The surface this nanobody covers, on an SCP2 domain-containing protein from Bacillaceae, is made of methionine-rich helices beside a short strand and its connecting loops. Every structure and binding outcome here comes from computational prediction, not measurement.

Target: MTIHFYLGGFFMAVKEKFDTLTERMNANPAHLGTMSVLYKFELSGDEAGTYQLHIKDQAARYTLGDTEDEDITLIMKDKDFLKLSEGNLNPTMAYMSGKLKVRGDLGKAMKLQTLLSEYA

Starting binder, numbered sequentially along the chain: QVQLVESGGGMVQPGGSLRLSCAASGFTVRYAVMSWVRRAPGKGPEWVSSILGGEGDLLYADSVKGRFTISRDNAKNTLYLQMNSLKPEDTALYYCAKLSIVDGIMRVDWGQGTQVTVSS

In silico complex, binder last:
């Protein structure tokens, strides 16, 4: 449970985080550099779902569901995603403890750490 | 088999410097995700730094940025951590780790650790 209980779904913190992250990235895209990448997040828990984060051409957007071919898949609990996105969980430590599973290039998954710390 | 052997730890006064080494065998450091993780007395593990395979992108924890430098010598198959401007809070057992995914199975290989003690 998060402190965001405003809608009938009761679990809106993950969507709100993606809204906030993409809004911040688009408002100040300098830290995106030349990134051209699609991350897929497969989240479990109370806010289970699939989210795709698209970064290209100094812009970011996200979609719900498995809508495009991703470069990297990150698999974790919704609560751990929230910690990760807020700078309260290090991706390397999450990987080592089994809280983060990766399909694809592990190095590209670890680069997300820098991006999230800039826009948390 | 993967082996990681750390060395270079010791006792040093605040403001001092040390260089840690991690001699690797059984794999090629150039292509691996290599990390330094530390464990201070009475605390859980804390990620310090990583170097990513291939291009060698560098990642640092906020607590060590500007003071520590991770590097590798691919010819010697050795990972390094140069630690400058050391503080008492840097006192810890420092571990070298290799992160990998083998046939979909997540794997972490650890060294034995090398002790760094920063005190007057």

Q: Binder L99, in CDR3, rests against target Y95 and M96. After L99→F, is binding predicted to be more or less avid?

A: Far less avid, and no reliable bound structure emerges. Perhaps the rigid ring fits poorly in leucine's place.

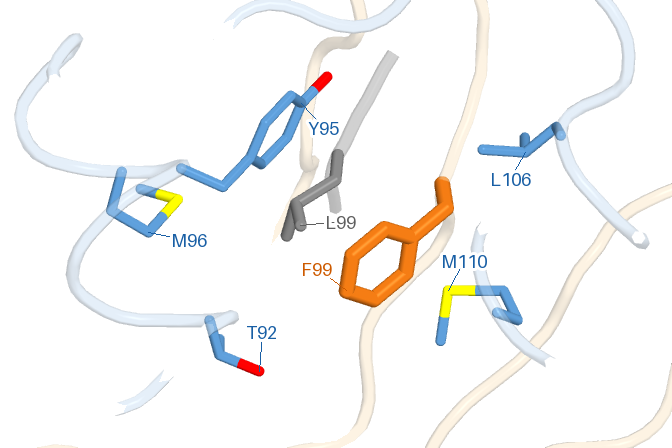
L99→F, with the old side chain gray, the new one orange, and target T92, Y95, M96, L106 and M110 blue. These views use one predicted model apiece and draw its polar contacts as dashes; the text counts only contacts that most of the models share.

Q: Binder L59 touches target M110, while binder L99 and V108 meet target Y95 and M96. Tell me plainly, does L59→F/L99→V/V108→F help or harm predicted binding?

A: It harms it greatly. The binder cannot be placed with confidence, so no single mutation can be blamed.

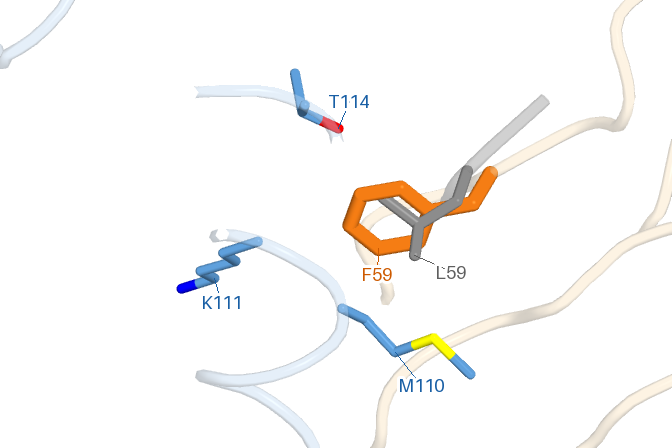
L59→F near target M110, K111 and T114.

Q: Binder S35 grazes target T92 and M96, binder L99 contacts target Y95 and M96, and the backbone of binder S100 hydrogen-bonds to that tyrosine. Does S35→F/L99→I/S100→L render the binder less effective?

A: Yes, far less effective by prediction. Its position is uncertain, so crowding by the added bulk is only a guess.

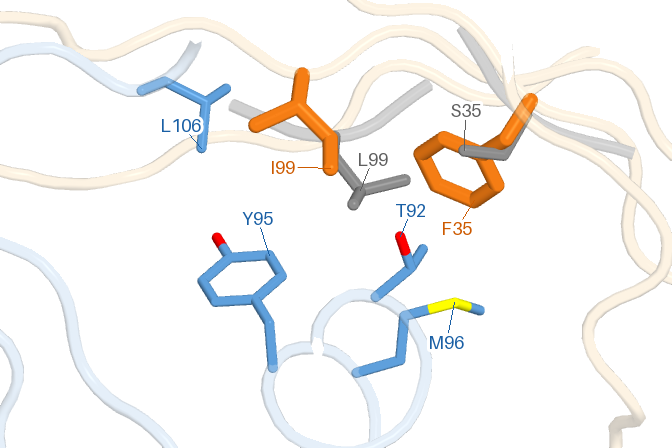
L99→I and S35→F beside target T92, Y95, M96 and L106.

Q: Binder V102, in CDR3, makes no lasting contact with the target. Given V102→N, would the binder hold on more firmly?

A: Yes, the predicted hold is firmer, and this becomes the running best. The asparagine makes no lasting contact either, so the contacts do not explain the gain.

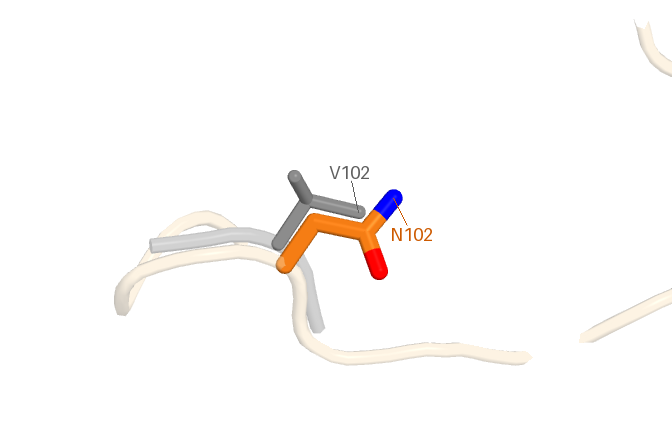
Binder V102→N, with no target residue near enough to draw.

Q: Binder I101 leans on V102 in the target's strand. Following I101→N, how does the binder compare with the running best?

A: It is predicted to bind comparably, and the mutation is not kept. Asparagine still touches target V102 and hydrogen-bonds to the backbone of target V102 and G104, while binder M106 gains target G98. The new bonds may merely repay the cost of stripping water from an amide.

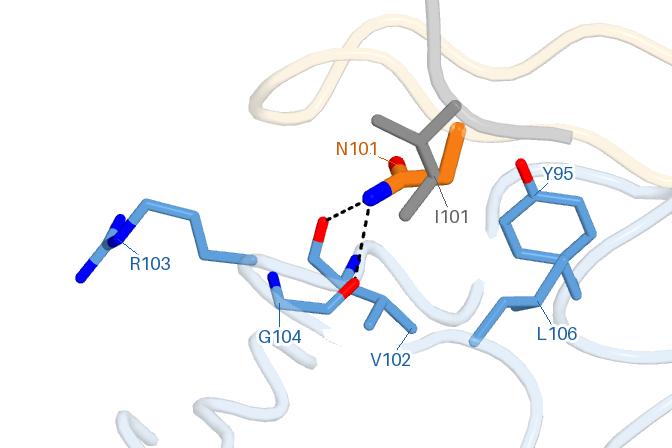
I101→N beside target V102, R103 and G104.

Q: Binder V33 touches target L106, and the backbones of binder S100 and R107 hydrogen-bond to target Y95. After V33→A/S100→G/R107→Q, is binding more or less avid?

A: Far less avid, the prediction suggests, with no trustworthy arrangement to inspect. Alanine offers less nonpolar surface and glycine may loosen CDR3, but the effects cannot be separated.

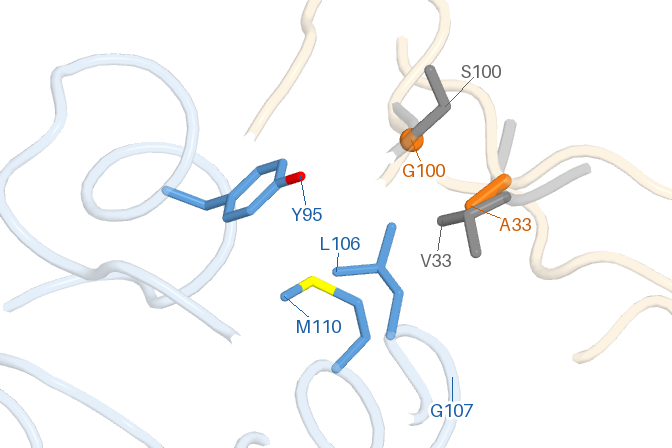
S100→G and V33→A with target Y95, L106, G107 and M110.

Q: Binder S50 brushes target T92, binder S100 bonds through its backbone to target Y95, and binder I101 meets target V102. Does S50→T/S100→Y/I101→T help or harm?

A: It harms predicted binding badly. Yet the contacts at binder positions 50 and 100 persist, T101 hydrogen-bonds to the backbone of target V102, and binder M106 gains target G98. Packing at position 101 is lost, but the contacts hardly explain so large a fall.

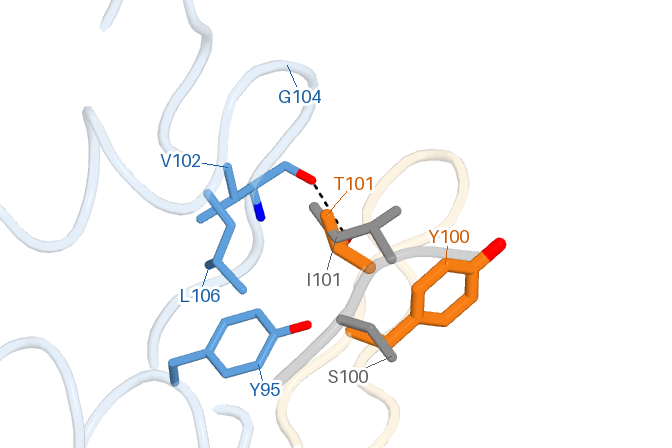
I101→T and S100→Y near target Y95, V102, G104 and L106.

Q: Binder E55, in CDR2, has no steady partner on the target. Does E55→D render the binder less effective?

A: Yes, it is predicted to be less effective, even though the aspartate forms a salt bridge with target K111. Exposed charge pairs often earn little because water competes for them, though that does not account for a loss.

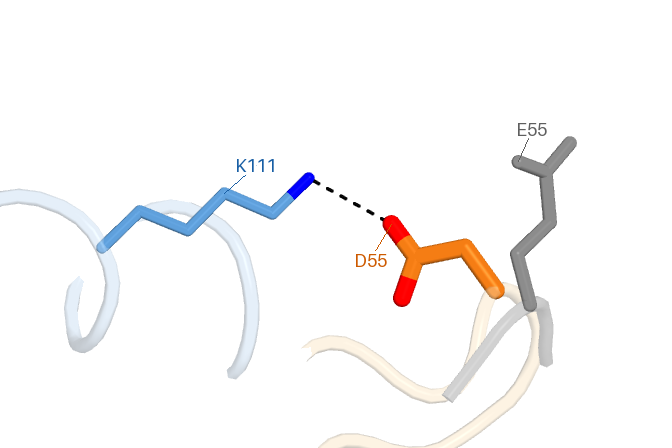
E55→D with target K111.

Q: Binder L52 lies against target G107, M110 and K111, binder I101 touches target V102, and binder R107 bonds through its backbone to target Y95. With L52→Y/I101→F/R107→F, would the hold be firmer?

A: No, the computed hold is far weaker, and no dependable complex appears. One or more of the rings may be too bulky for its site.

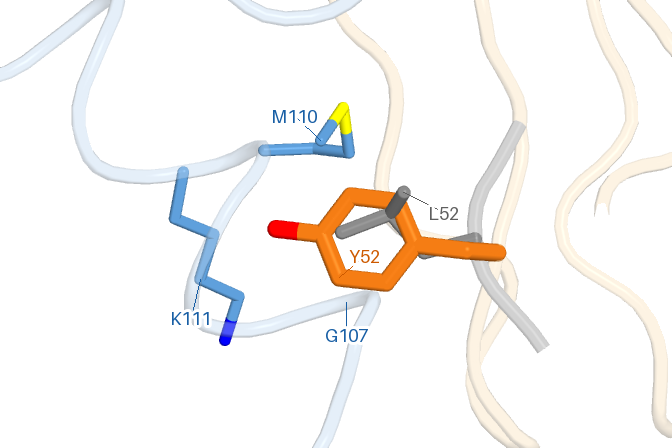
L52→Y, laid onto the earlier design's pose, with target G107, M110 and K111.

Q: Binder L99 still sits against target Y95 and M96. Following L99→F, now alongside V102→N, how does the binder compare with the running best?

A: It is predicted to bind far worse, again without a settled position. The nearby asparagine apparently does not help the ring fit.

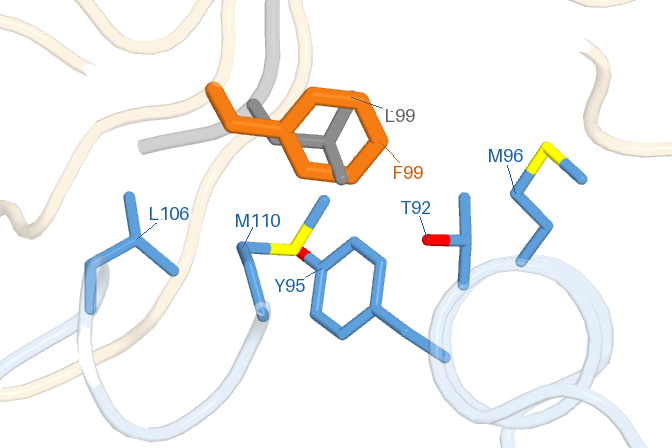
L99→F among target T92, Y95, M96, L106 and M110.

Q: Binder D57 forms a salt bridge with target K111, binder I101 touches target V102, and binder D103 has no stable contact. After D57→F/I101→N/D103→P, is binding more or less avid?

A: More avid, by prediction, and all three join V102→N in the running best. Binder F57 lies against target K111 and T114, a reminder that lysine has a nonpolar stem. Binder N101 bonds to the backbone of target V102 and G104 and touches target V102 and L106, while binder M106 trades target K101 for G98.

Binder P103 makes no steady contact but may stiffen the loop. Since I101→N alone is neutral, the gain probably needs at least one of its companions.

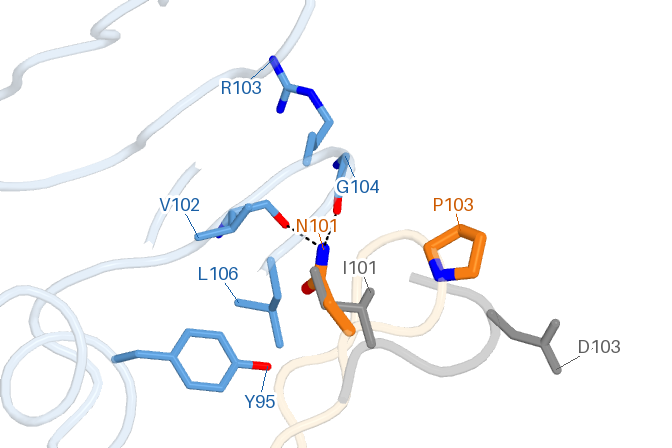
I101→N and D103→P with target V102, R103, G104 and L106.

Q: Binder V33 meets target L106, binder F57 meets target K111 and T114, and binder L59 meets target M110. Plainly, does V33→I/F57→L/L59→Y help or harm?

A: It harms predicted binding. The isoleucine keeps target L106, the leucine loses target T114, and the tyrosine leaves target M110 to touch Q113 and hydrogen-bond to T114. Binder W47 and L52 also lose target Q113 and G107, respectively. The new bond seems not to repay the lost packing.

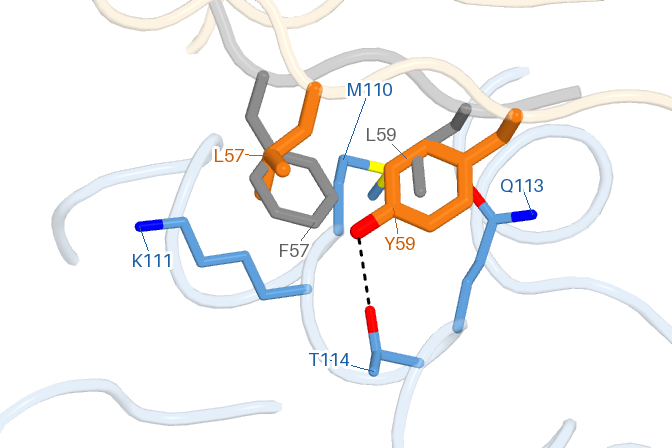
L59→Y and F57→L beside target M110, K111, Q113 and T114.

Q: Binder S100 hydrogen-bonds through its backbone to target Y95. Does S100→P render the binder less effective?

A: Yes, far less effective in the prediction. Proline touches target Y95 without the hydrogen bond. Binder L99 gains target L106, but binder N101 loses its bonds to the target backbone and binder F57 loses target T114. Proline lacks a backbone NH and restricts the chain, so it plausibly reshapes the loop.

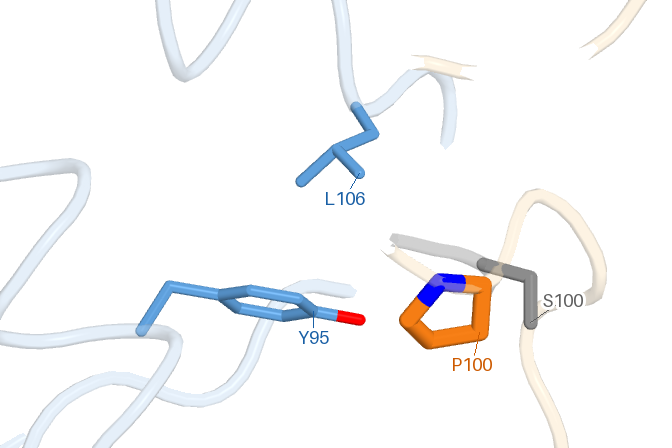
S100→P with target Y95 and L106.

Q: Binder L59 rests on target M110, while binder I105 and R107 only skim target Y95 in the running best. Given L59→K/I105→V/R107→D, would the binder hold more firmly?

A: No, it is expected to hold far less firmly. The lysine merely grazes target P91, M110, Q113 and T114, the valine has no steady contact, and the aspartate skims target Y95. Binder W47, L52 and M106 lose target Q113, G107 and G98, respectively. Putting a charge beside methionine may contribute.

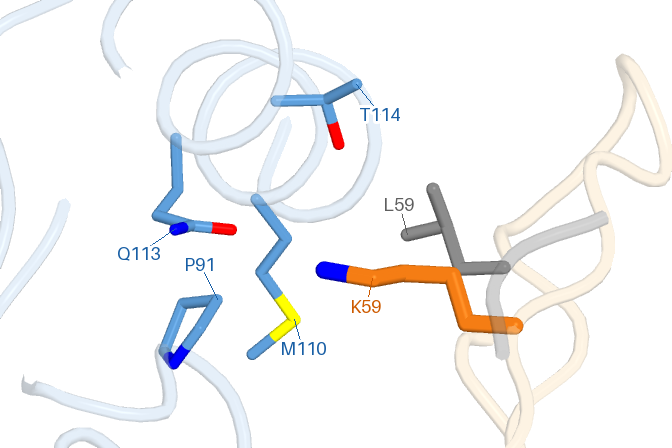
L59→K near target P91, M110, Q113 and T114.

Q: Binder L99 contacts target Y95 and M96 in this background too. Following L99→F, how does the binder compare with the running best?

A: Its predicted binding is far worse. This time the ring can be seen touching target T92, Y95, M96 and L106. But binder N101 loses its bond to target G104 and its contact with target L106, and binder F57 loses target T114. The ring seems to gain contacts by displacing other parts of the binder.

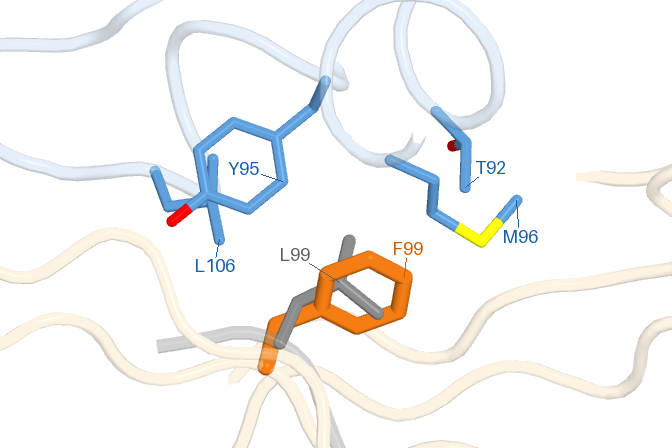
L99→F against target T92, Y95, M96 and L106.

Q: Binder M106, in CDR3, lies against target Y95 and G98. After M106→D, is binding more or less avid?

A: More avid, the prediction says, and the mutation is kept. The aspartate has no steady target contact, but binder R107 now presses against target Y95 and bonds to its backbone, and binder L99 reaches target L106. Removing the methionine may let its neighbors settle closer.

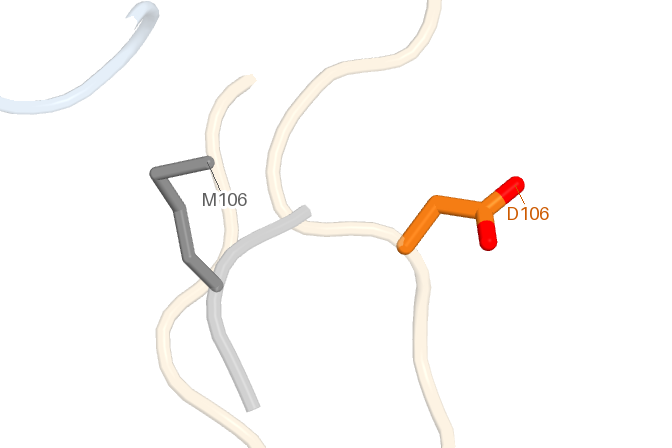
M106→D, with the old binder laid onto the new pose and no target residue near enough to draw.

The best design overall carries D57→F/I101→N/V102→N/D103→P/M106→D. It is predicted to bind far better than the start, with a confidently modelled interface.

Final binder: QVQLVESGGGMVQPGGSLRLSCAASGFTVRYAVMSWVRRAPGKGPEWVSSILGGEGFLLYADSVKGRFTISRDNAKNTLYLQMNSLKPEDTALYYCAKLSNNPGIDRVDWGQGTQVTVSS

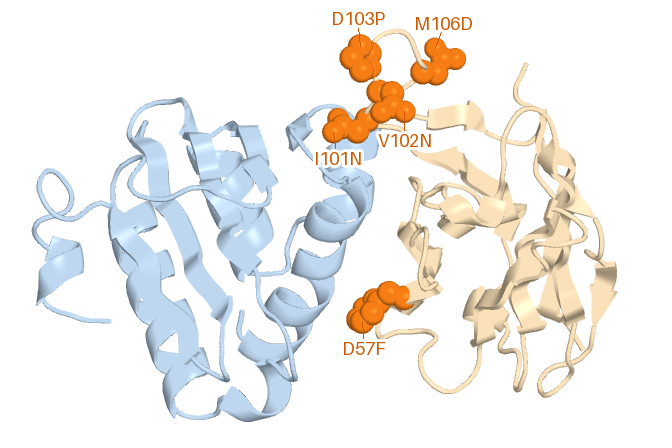
The final complex, with the target pale blue, the binder pale orange and the mutated side chains as orange spheres.

So what does this target want? The predictions favor close-fitting nonpolar side chains over its helices. Binder framework residues V37, P45, W47 and W110, with V108, cover the patch around target M93 and M96. Binder V33, L52, F57 and L59 cover the stretch from target L106 to T114.

In the binder's CDR3, they favor leucine at 99, serine at 100 with its backbone bonded to target Y95, and arginine at 107 bonded to the backbone of target Y95 and L100. Asparagine at binder 101 engages the backbone of target V102 and G104, though it brings no predicted gain alone. Polar residues suit binder 102 and 106 without steadily touching the target.

The predictions argue against phenylalanine at binder 99, proline at 100 and aspartate at 55. Replacing binder L59 also looks unfavorable, though it is only ever changed alongside other residues. A new contact is worth pursuing only when the rest of the modelled interface can accommodate it.